The target is colicin from Pseudomonadota, possibly a single domain of it.

Target sequence: MRTLPDWLVLCVWHALIGEIYPAIRAIALSLSDDRKLFICYYLDRHPKEFDWDSLEVVATNISASIGKEKISYIDIECKFSMGPIGSLDCFGGFAYCRRQYDLWAQMRQMKLSLKSPAECEYRFCRLLQRNQPAP

Starting antibody Fv, with heavy (HC) and light (LC) chains each numbered sequentially: VH: QVQLVQSGSEVKKPGASVTVSCKASGYTFTGRIIHWVRQAPGQGLEWIGWIIPNKGNTNYGQKFEDRVSMTRETSISTAYMELRSLRSDDTAVYYCLTYMYSGPIRTAYWGQGTLVTVSS VL: DIQMTQSPSTLSASVGDRVTITCRASQTVYDQLAWYQQKPGKAPNILIYKASNLMNGVPARFSGGGSGTEFTLTISGLQPDDFATYYCQQLVGFPYTFGQGTKVEIK

Every judgment of binding here rests on predicted structures, so structures and outcomes alike are computed rather than measured.

Given HC isoleucine 52 to proline, the first mutant is expected to fall far short of the starting design in binding. Ile52, in CDR-H2, rests against Val57 on a target helix, whereas the mutant has no reliable modelled placement. Proline shortens the hydrophobic reach and constrains the backbone, and either change could be responsible.

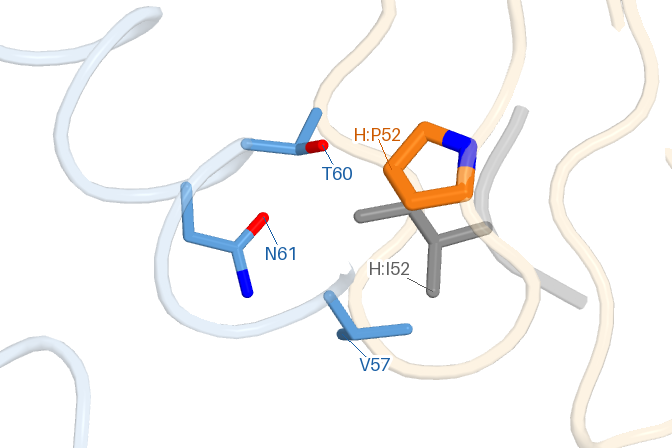
HC isoleucine 52 to proline near target Val57, Thr60 and Asn61, with the old side chain gray, the new one orange and target residues blue. In every panel, a dashed line is a polar contact in that particular model; the text goes by what most predictions agree on, which may be fewer bonds.

Combining HC isoleucine 52 to leucine with LC tyrosine 30 to aspartate seems to diminish predicted affinity sharply. Besides the Ile52 contact, this puts at stake Tyr30 in CDR-L1, which hydrogen-bonds to target Ser72 and lies against Tyr73. The complex cannot be modelled with confidence, and this mutant alone cannot apportion the blame.

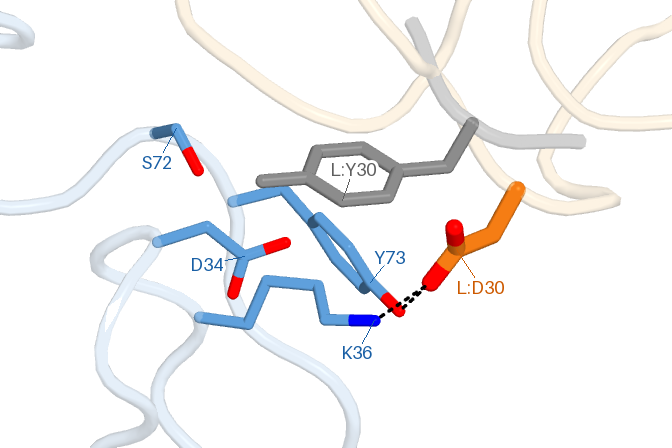
LC tyrosine 30 to aspartate, with target Asp34, Lys36, Ser72 and Tyr73.

With HC glycine 31 to arginine, HC isoleucine 33 to valine, LC tyrosine 30 to valine and LC phenylalanine 94 to tyrosine, predicted binding is likely far worse than that of the best design so far. Originally, Gly31 grazes target Asp53 and Val57, Ile33 covers Val57 and Thr60, and Phe94 touches Thr60 while its backbone bonds to Lys68. Both valines remove packing surface, but with no dependable structure the cause stays open.

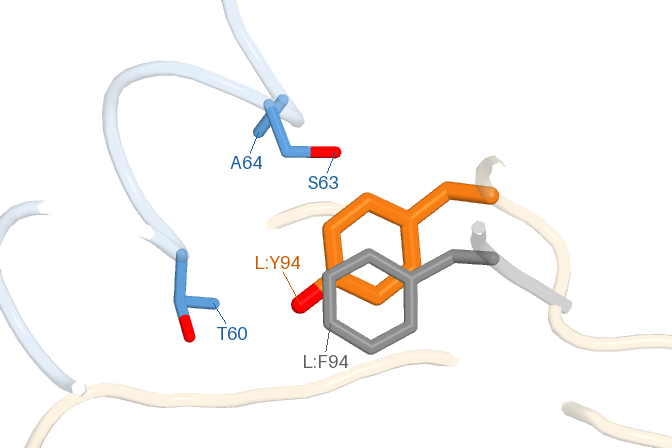
LC phenylalanine 94 to tyrosine, with target Thr60, Ser63 and Ala64.

The predicted effect of HC serine 102 to tyrosine on binding is negative. Ser102, in CDR-H3, has no steady target contact, and the new ring only brushes target Glu49. Meanwhile, neighboring HC Tyr101 loses its hydrogen bond to target Glu56, suggesting that the added bulk disturbs the loop.

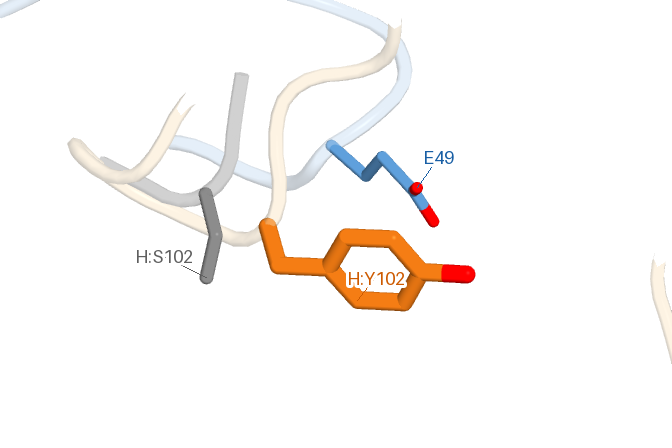
HC serine 102 to tyrosine, with target Glu49.

For HC isoleucine 33 to threonine, HC isoleucine 52 to leucine, HC tyrosine 101 to valine and LC tyrosine 96 to threonine, computed affinity is greatly diminished. Tyr101 packs against target Trp52, Glu56 and Ile76 and hydrogen-bonds to Glu56; valine keeps only a backbone bond to Glu56. Thr33 scarcely reaches Thr60, Leu52 still meets Val57, and LC position 96 makes no steady contact either way.

Elsewhere, HC Arg106 loses its salt bridge to Glu56, and hydrogen bonds from HC Lys55 to Ile17 and LC Phe94 to Lys68 disappear. A new salt bridge from LC Lys50 to target Asp75 does not appear to compensate. Losing the Tyr101 ring is a plausible cause, though it is not tested alone.

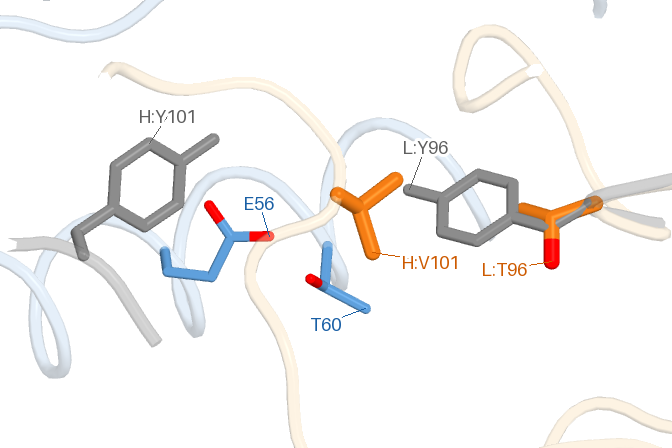
HC tyrosine 101 to valine and LC tyrosine 96 to threonine near target Glu56 and Thr60, with the old binder laid onto the new pose.

When HC glycine 31 to threonine is paired with HC asparagine 59 to glutamine, modelled binding worsens greatly. Both positions start with only glancing contacts. Thr31 now packs against target Phe50 and Gln59 against Ala64, so the contacts do not explain the decline.

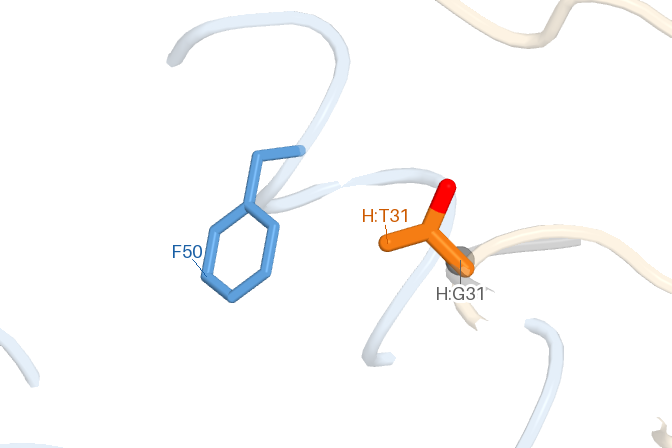
HC glycine 31 to threonine, with target Phe50.

Given LC tyrosine 30 to aspartate alone, the mutant is expected to fall far short of the best design so far. No trustworthy complex emerges, so this substitution could by itself account for the second mutant's result. Aspartate removes the ring that lies against target Tyr73 and may bring a negative charge too close to target Asp34.

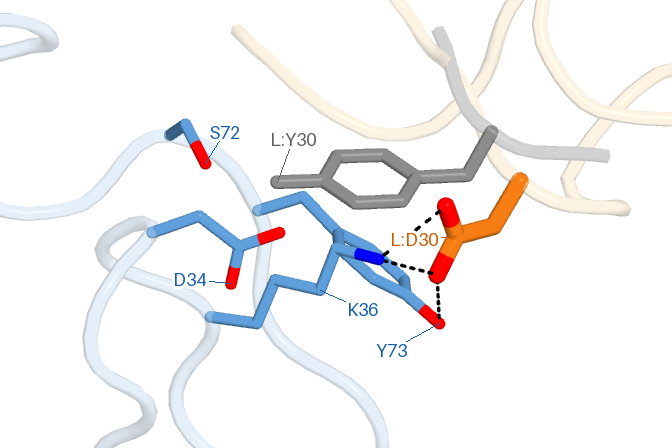
LC tyrosine 30 to aspartate on its own, with target Asp34, Lys36, Ser72 and Tyr73.

LC tyrosine 30 to tryptophan seems to enhance predicted affinity, and this mutant becomes the best design so far. Tryptophan gives up tyrosine's hydrogen bond to target Ser72, but packs against Asp34, Ser72 and Tyr73 and hydrogen-bonds to Asp34. Its broader ring, which carries an NH donor, probably covers this patch of loop and strand more fully.

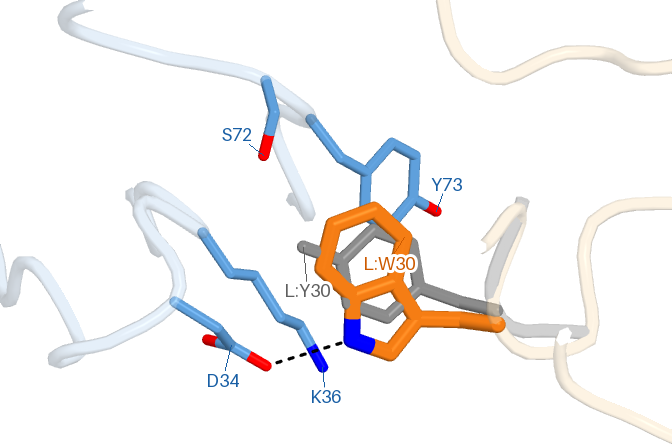
LC tyrosine 30 to tryptophan, with target Asp34, Lys36, Ser72 and Tyr73.

With HC glycine 31 to alanine, HC arginine 106 to phenylalanine, LC leucine 91 to glutamine and LC valine 92 to isoleucine, predicted binding is likely far worse than that of the Trp30 design. Beforehand, Val92 in CDR-L3 rests on target Tyr73 and Leu91 skims it. Phenylalanine cannot reproduce the Arg106 salt bridge to target Glu56, which makes it a suspect, but the mutant's structure is too uncertain to single out any substitution.

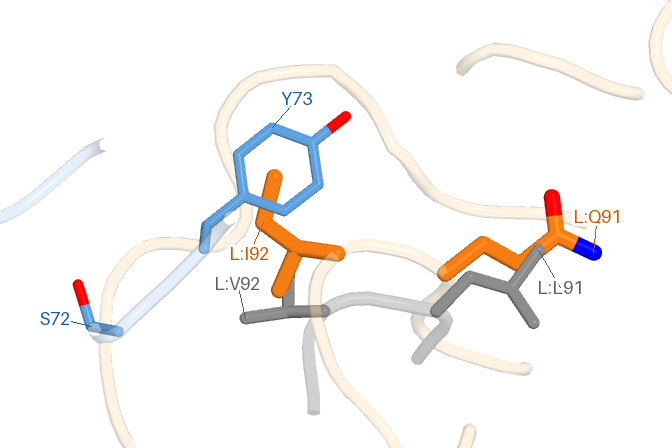
LC valine 92 to isoleucine and LC leucine 91 to glutamine near target Ser72 and Tyr73, with the mutant laid onto the earlier design's pose.

The predicted effect of HC serine 102 to tyrosine, now alongside LC Trp30, is negative. Serine only grazes target Glu49, while tyrosine packs against it. That added contact does not explain the loss, but two backgrounds now favor the smaller residue.

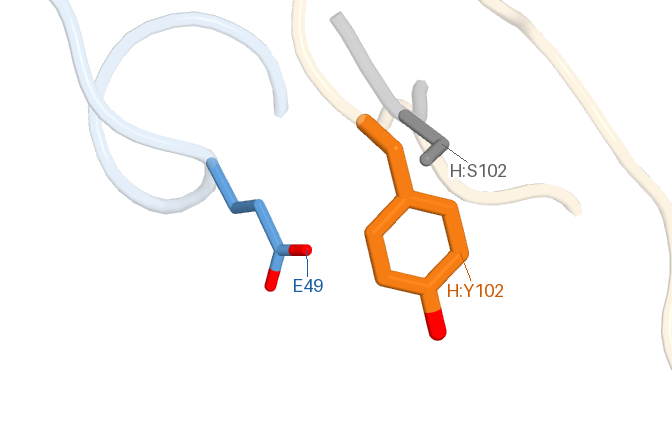
HC serine 102 to tyrosine in the LC Trp30 background, with target Glu49.

For HC glycine 31 to valine, HC arginine 32 to histidine, HC lysine 55 to leucine and LC glutamine 32 to arginine, computed affinity is improved, and all four are carried forward. Val31 reaches target Phe50, a natural hydrophobic partner. His32 stays against Asp53 but lacks arginine's salt bridges to Glu49 and Asp53. Leu55 gives up a salt bridge to Glu19 and a hydrogen bond to the Ile17 backbone. LC Arg32 still packs on Tyr73, here without glutamine's hydrogen bond.

Nearby, HC Asn54 gains hydrogen bonds to target Glu19 and the Gly18 backbone. HC Tyr101 trades Ile76 for Glu49, and LC Trp30 leaves Asp34. No single substitution can take the credit, but the lost salt bridges appear dispensable in this combination.

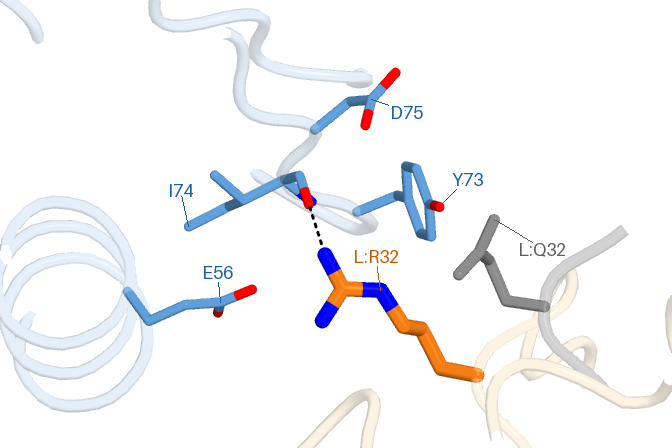
LC glutamine 32 to arginine, with target Glu56, Tyr73, Ile74 and Asp75.

When LC tryptophan 30 to tyrosine restores the original residue, modelled binding worsens. In this background both rings pack against target Lys36 and Tyr73, but only tryptophan hydrogen-bonds to the Ser72 backbone. Also lost are the contacts of LC Ile2 with Lys68 and LC Phe94 with Ser63, and the hydrogen bond from LC Asp31 to Tyr73. Tryptophan may therefore help seat the light chain as a whole.

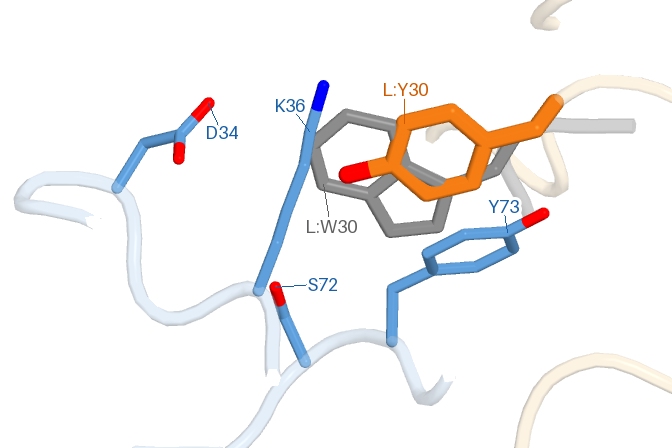
LC tryptophan 30 to tyrosine, with target Asp34, Lys36, Ser72 and Tyr73.

Given HC isoleucine 33 to glutamine and LC valine 92 to isoleucine, the mutant is expected to surpass the best design so far, and both are kept. Gln33 lets go of target Val57 but still packs against Thr60 and adds a hydrogen bond, as suits an amide facing a hydroxyl-bearing residue. Val92 only skims Ser63, Ser72 and Tyr73 in this background, whereas the larger isoleucine settles against Tyr73. Either or both may supply the gain.

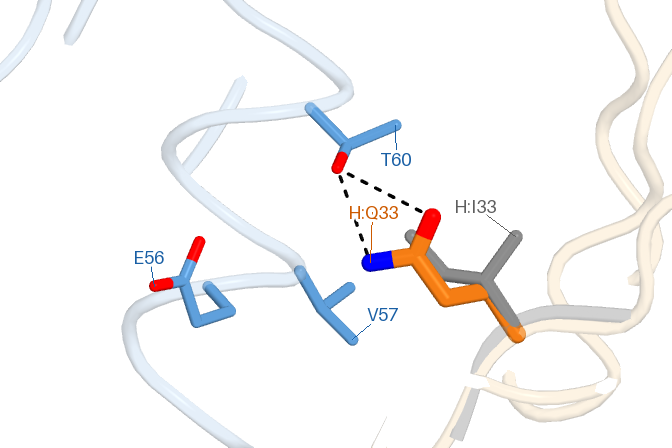
HC isoleucine 33 to glutamine, with target Glu56, Val57 and Thr60.

HC leucine 55 to lysine with HC methionine 100 to lysine seems to leave predicted affinity about the same, so neither is kept. Both old residues make only faint contact. Lys55 regains its hydrogen bond to the target Ile17 backbone and lies against Glu19, while Lys100 forms a salt bridge with Glu49. The cost of stripping water from these charges may cancel the benefit.

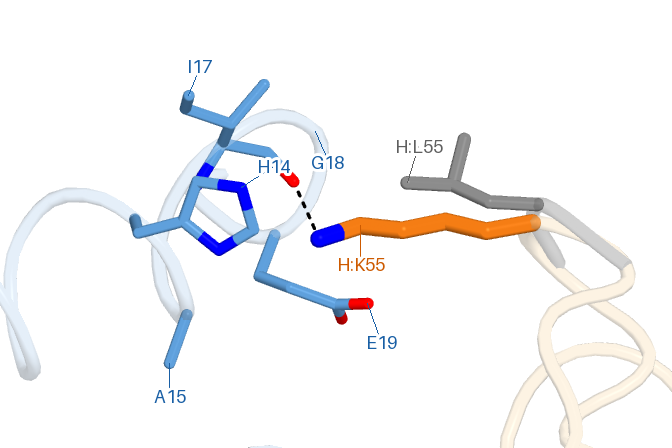
HC leucine 55 to lysine, with target His14, Ala15, Ile17, Gly18 and Glu19.

With HC tyrosine 101 to histidine, HC glycine 103 to alanine, HC arginine 106 to glutamine and LC aspartate 31 to phenylalanine, predicted binding is likely far worse than that of the best design so far. All four replace residues with polar contacts. Tyr101 spans target Glu49, Trp52, Asp53 and Glu56 and hydrogen-bonds to the latter two, the Gly103 backbone bonds to Glu49, Arg106 pairs with Glu56, and Asp31 bonds to Tyr73. No convincing complex is modelled, so their separate costs are unknown.

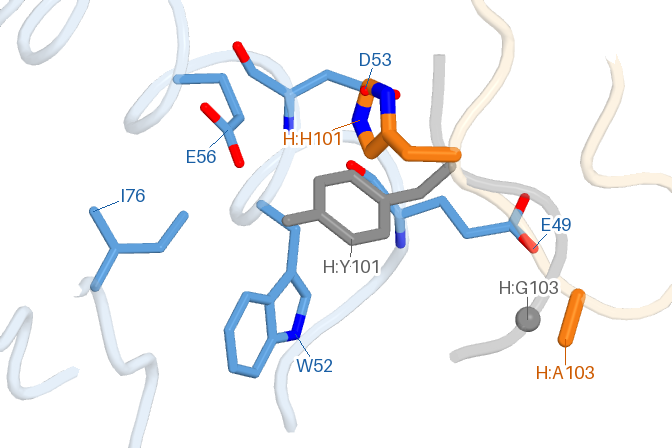
HC tyrosine 101 to histidine and HC glycine 103 to alanine near target Glu49, Trp52, Asp53, Glu56 and Ile76, with the mutant laid onto the earlier design's pose.

The best design overall carries HC Val31, His32, Gln33 and Leu55 with LC Trp30, Arg32 and Ile92. Its interface is modelled confidently, and it is predicted to bind far better than the starting design.

Final sequences: VH: QVQLVQSGSEVKKPGASVTVSCKASGYTFTVHQIHWVRQAPGQGLEWIGWIIPNLGNTNYGQKFEDRVSMTRETSISTAYMELRSLRSDDTAVYYCLTYMYSGPIRTAYWGQGTLVTVSS VL: DIQMTQSPSTLSASVGDRVTITCRASQTVWDRLAWYQQKPGKAPNILIYKASNLMNGVPARFSGGGSGTEFTLTISGLQPDDFATYYCQQLIGFPYTFGQGTKVEIK

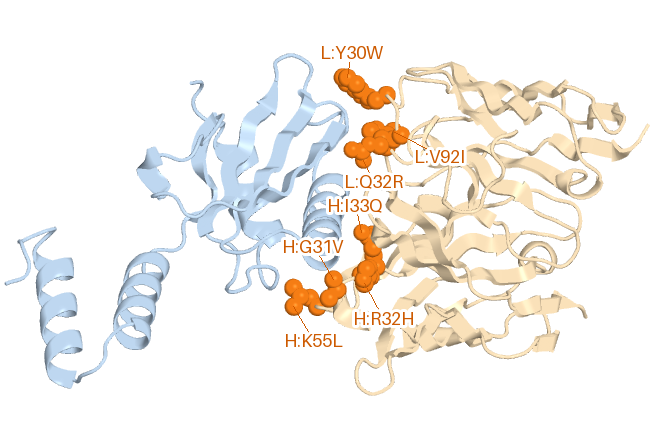
The whole final complex, with the target pale blue, the binder pale orange and side chains that differ from the start as orange spheres.

The predictions favor a binder that holds two main surfaces. On the helical stretch from target Glu49 to Ala64, they favor an aromatic hydrogen-bond donor at HC 101 and a positive charge at HC 106, both engaging Glu56, although neither is tested alone. Hydrophobic side chains at HC 31, 50 and 52 and LC 94 cover Phe50, Val57, Thr60 and Ala64. Amides at HC 33 and 57 bond to Thr60 and Asn61, and another at HC 54 reaches the Gly18 and Glu19 loop.

Around target Ser72 and Tyr73, the best-supported preference is tryptophan at LC 30. In the final model it is joined by hydrogen bonds from LC Asp31 and Arg32 and packing from LC Ile92.

The predictions argue against aspartate at LC 30, proline at HC 52 and tyrosine at HC 102, and every combination that replaces HC Tyr101 or Arg106 fares much worse. Extra contacts or salt bridges do not in themselves raise predicted affinity, even on this acidic surface.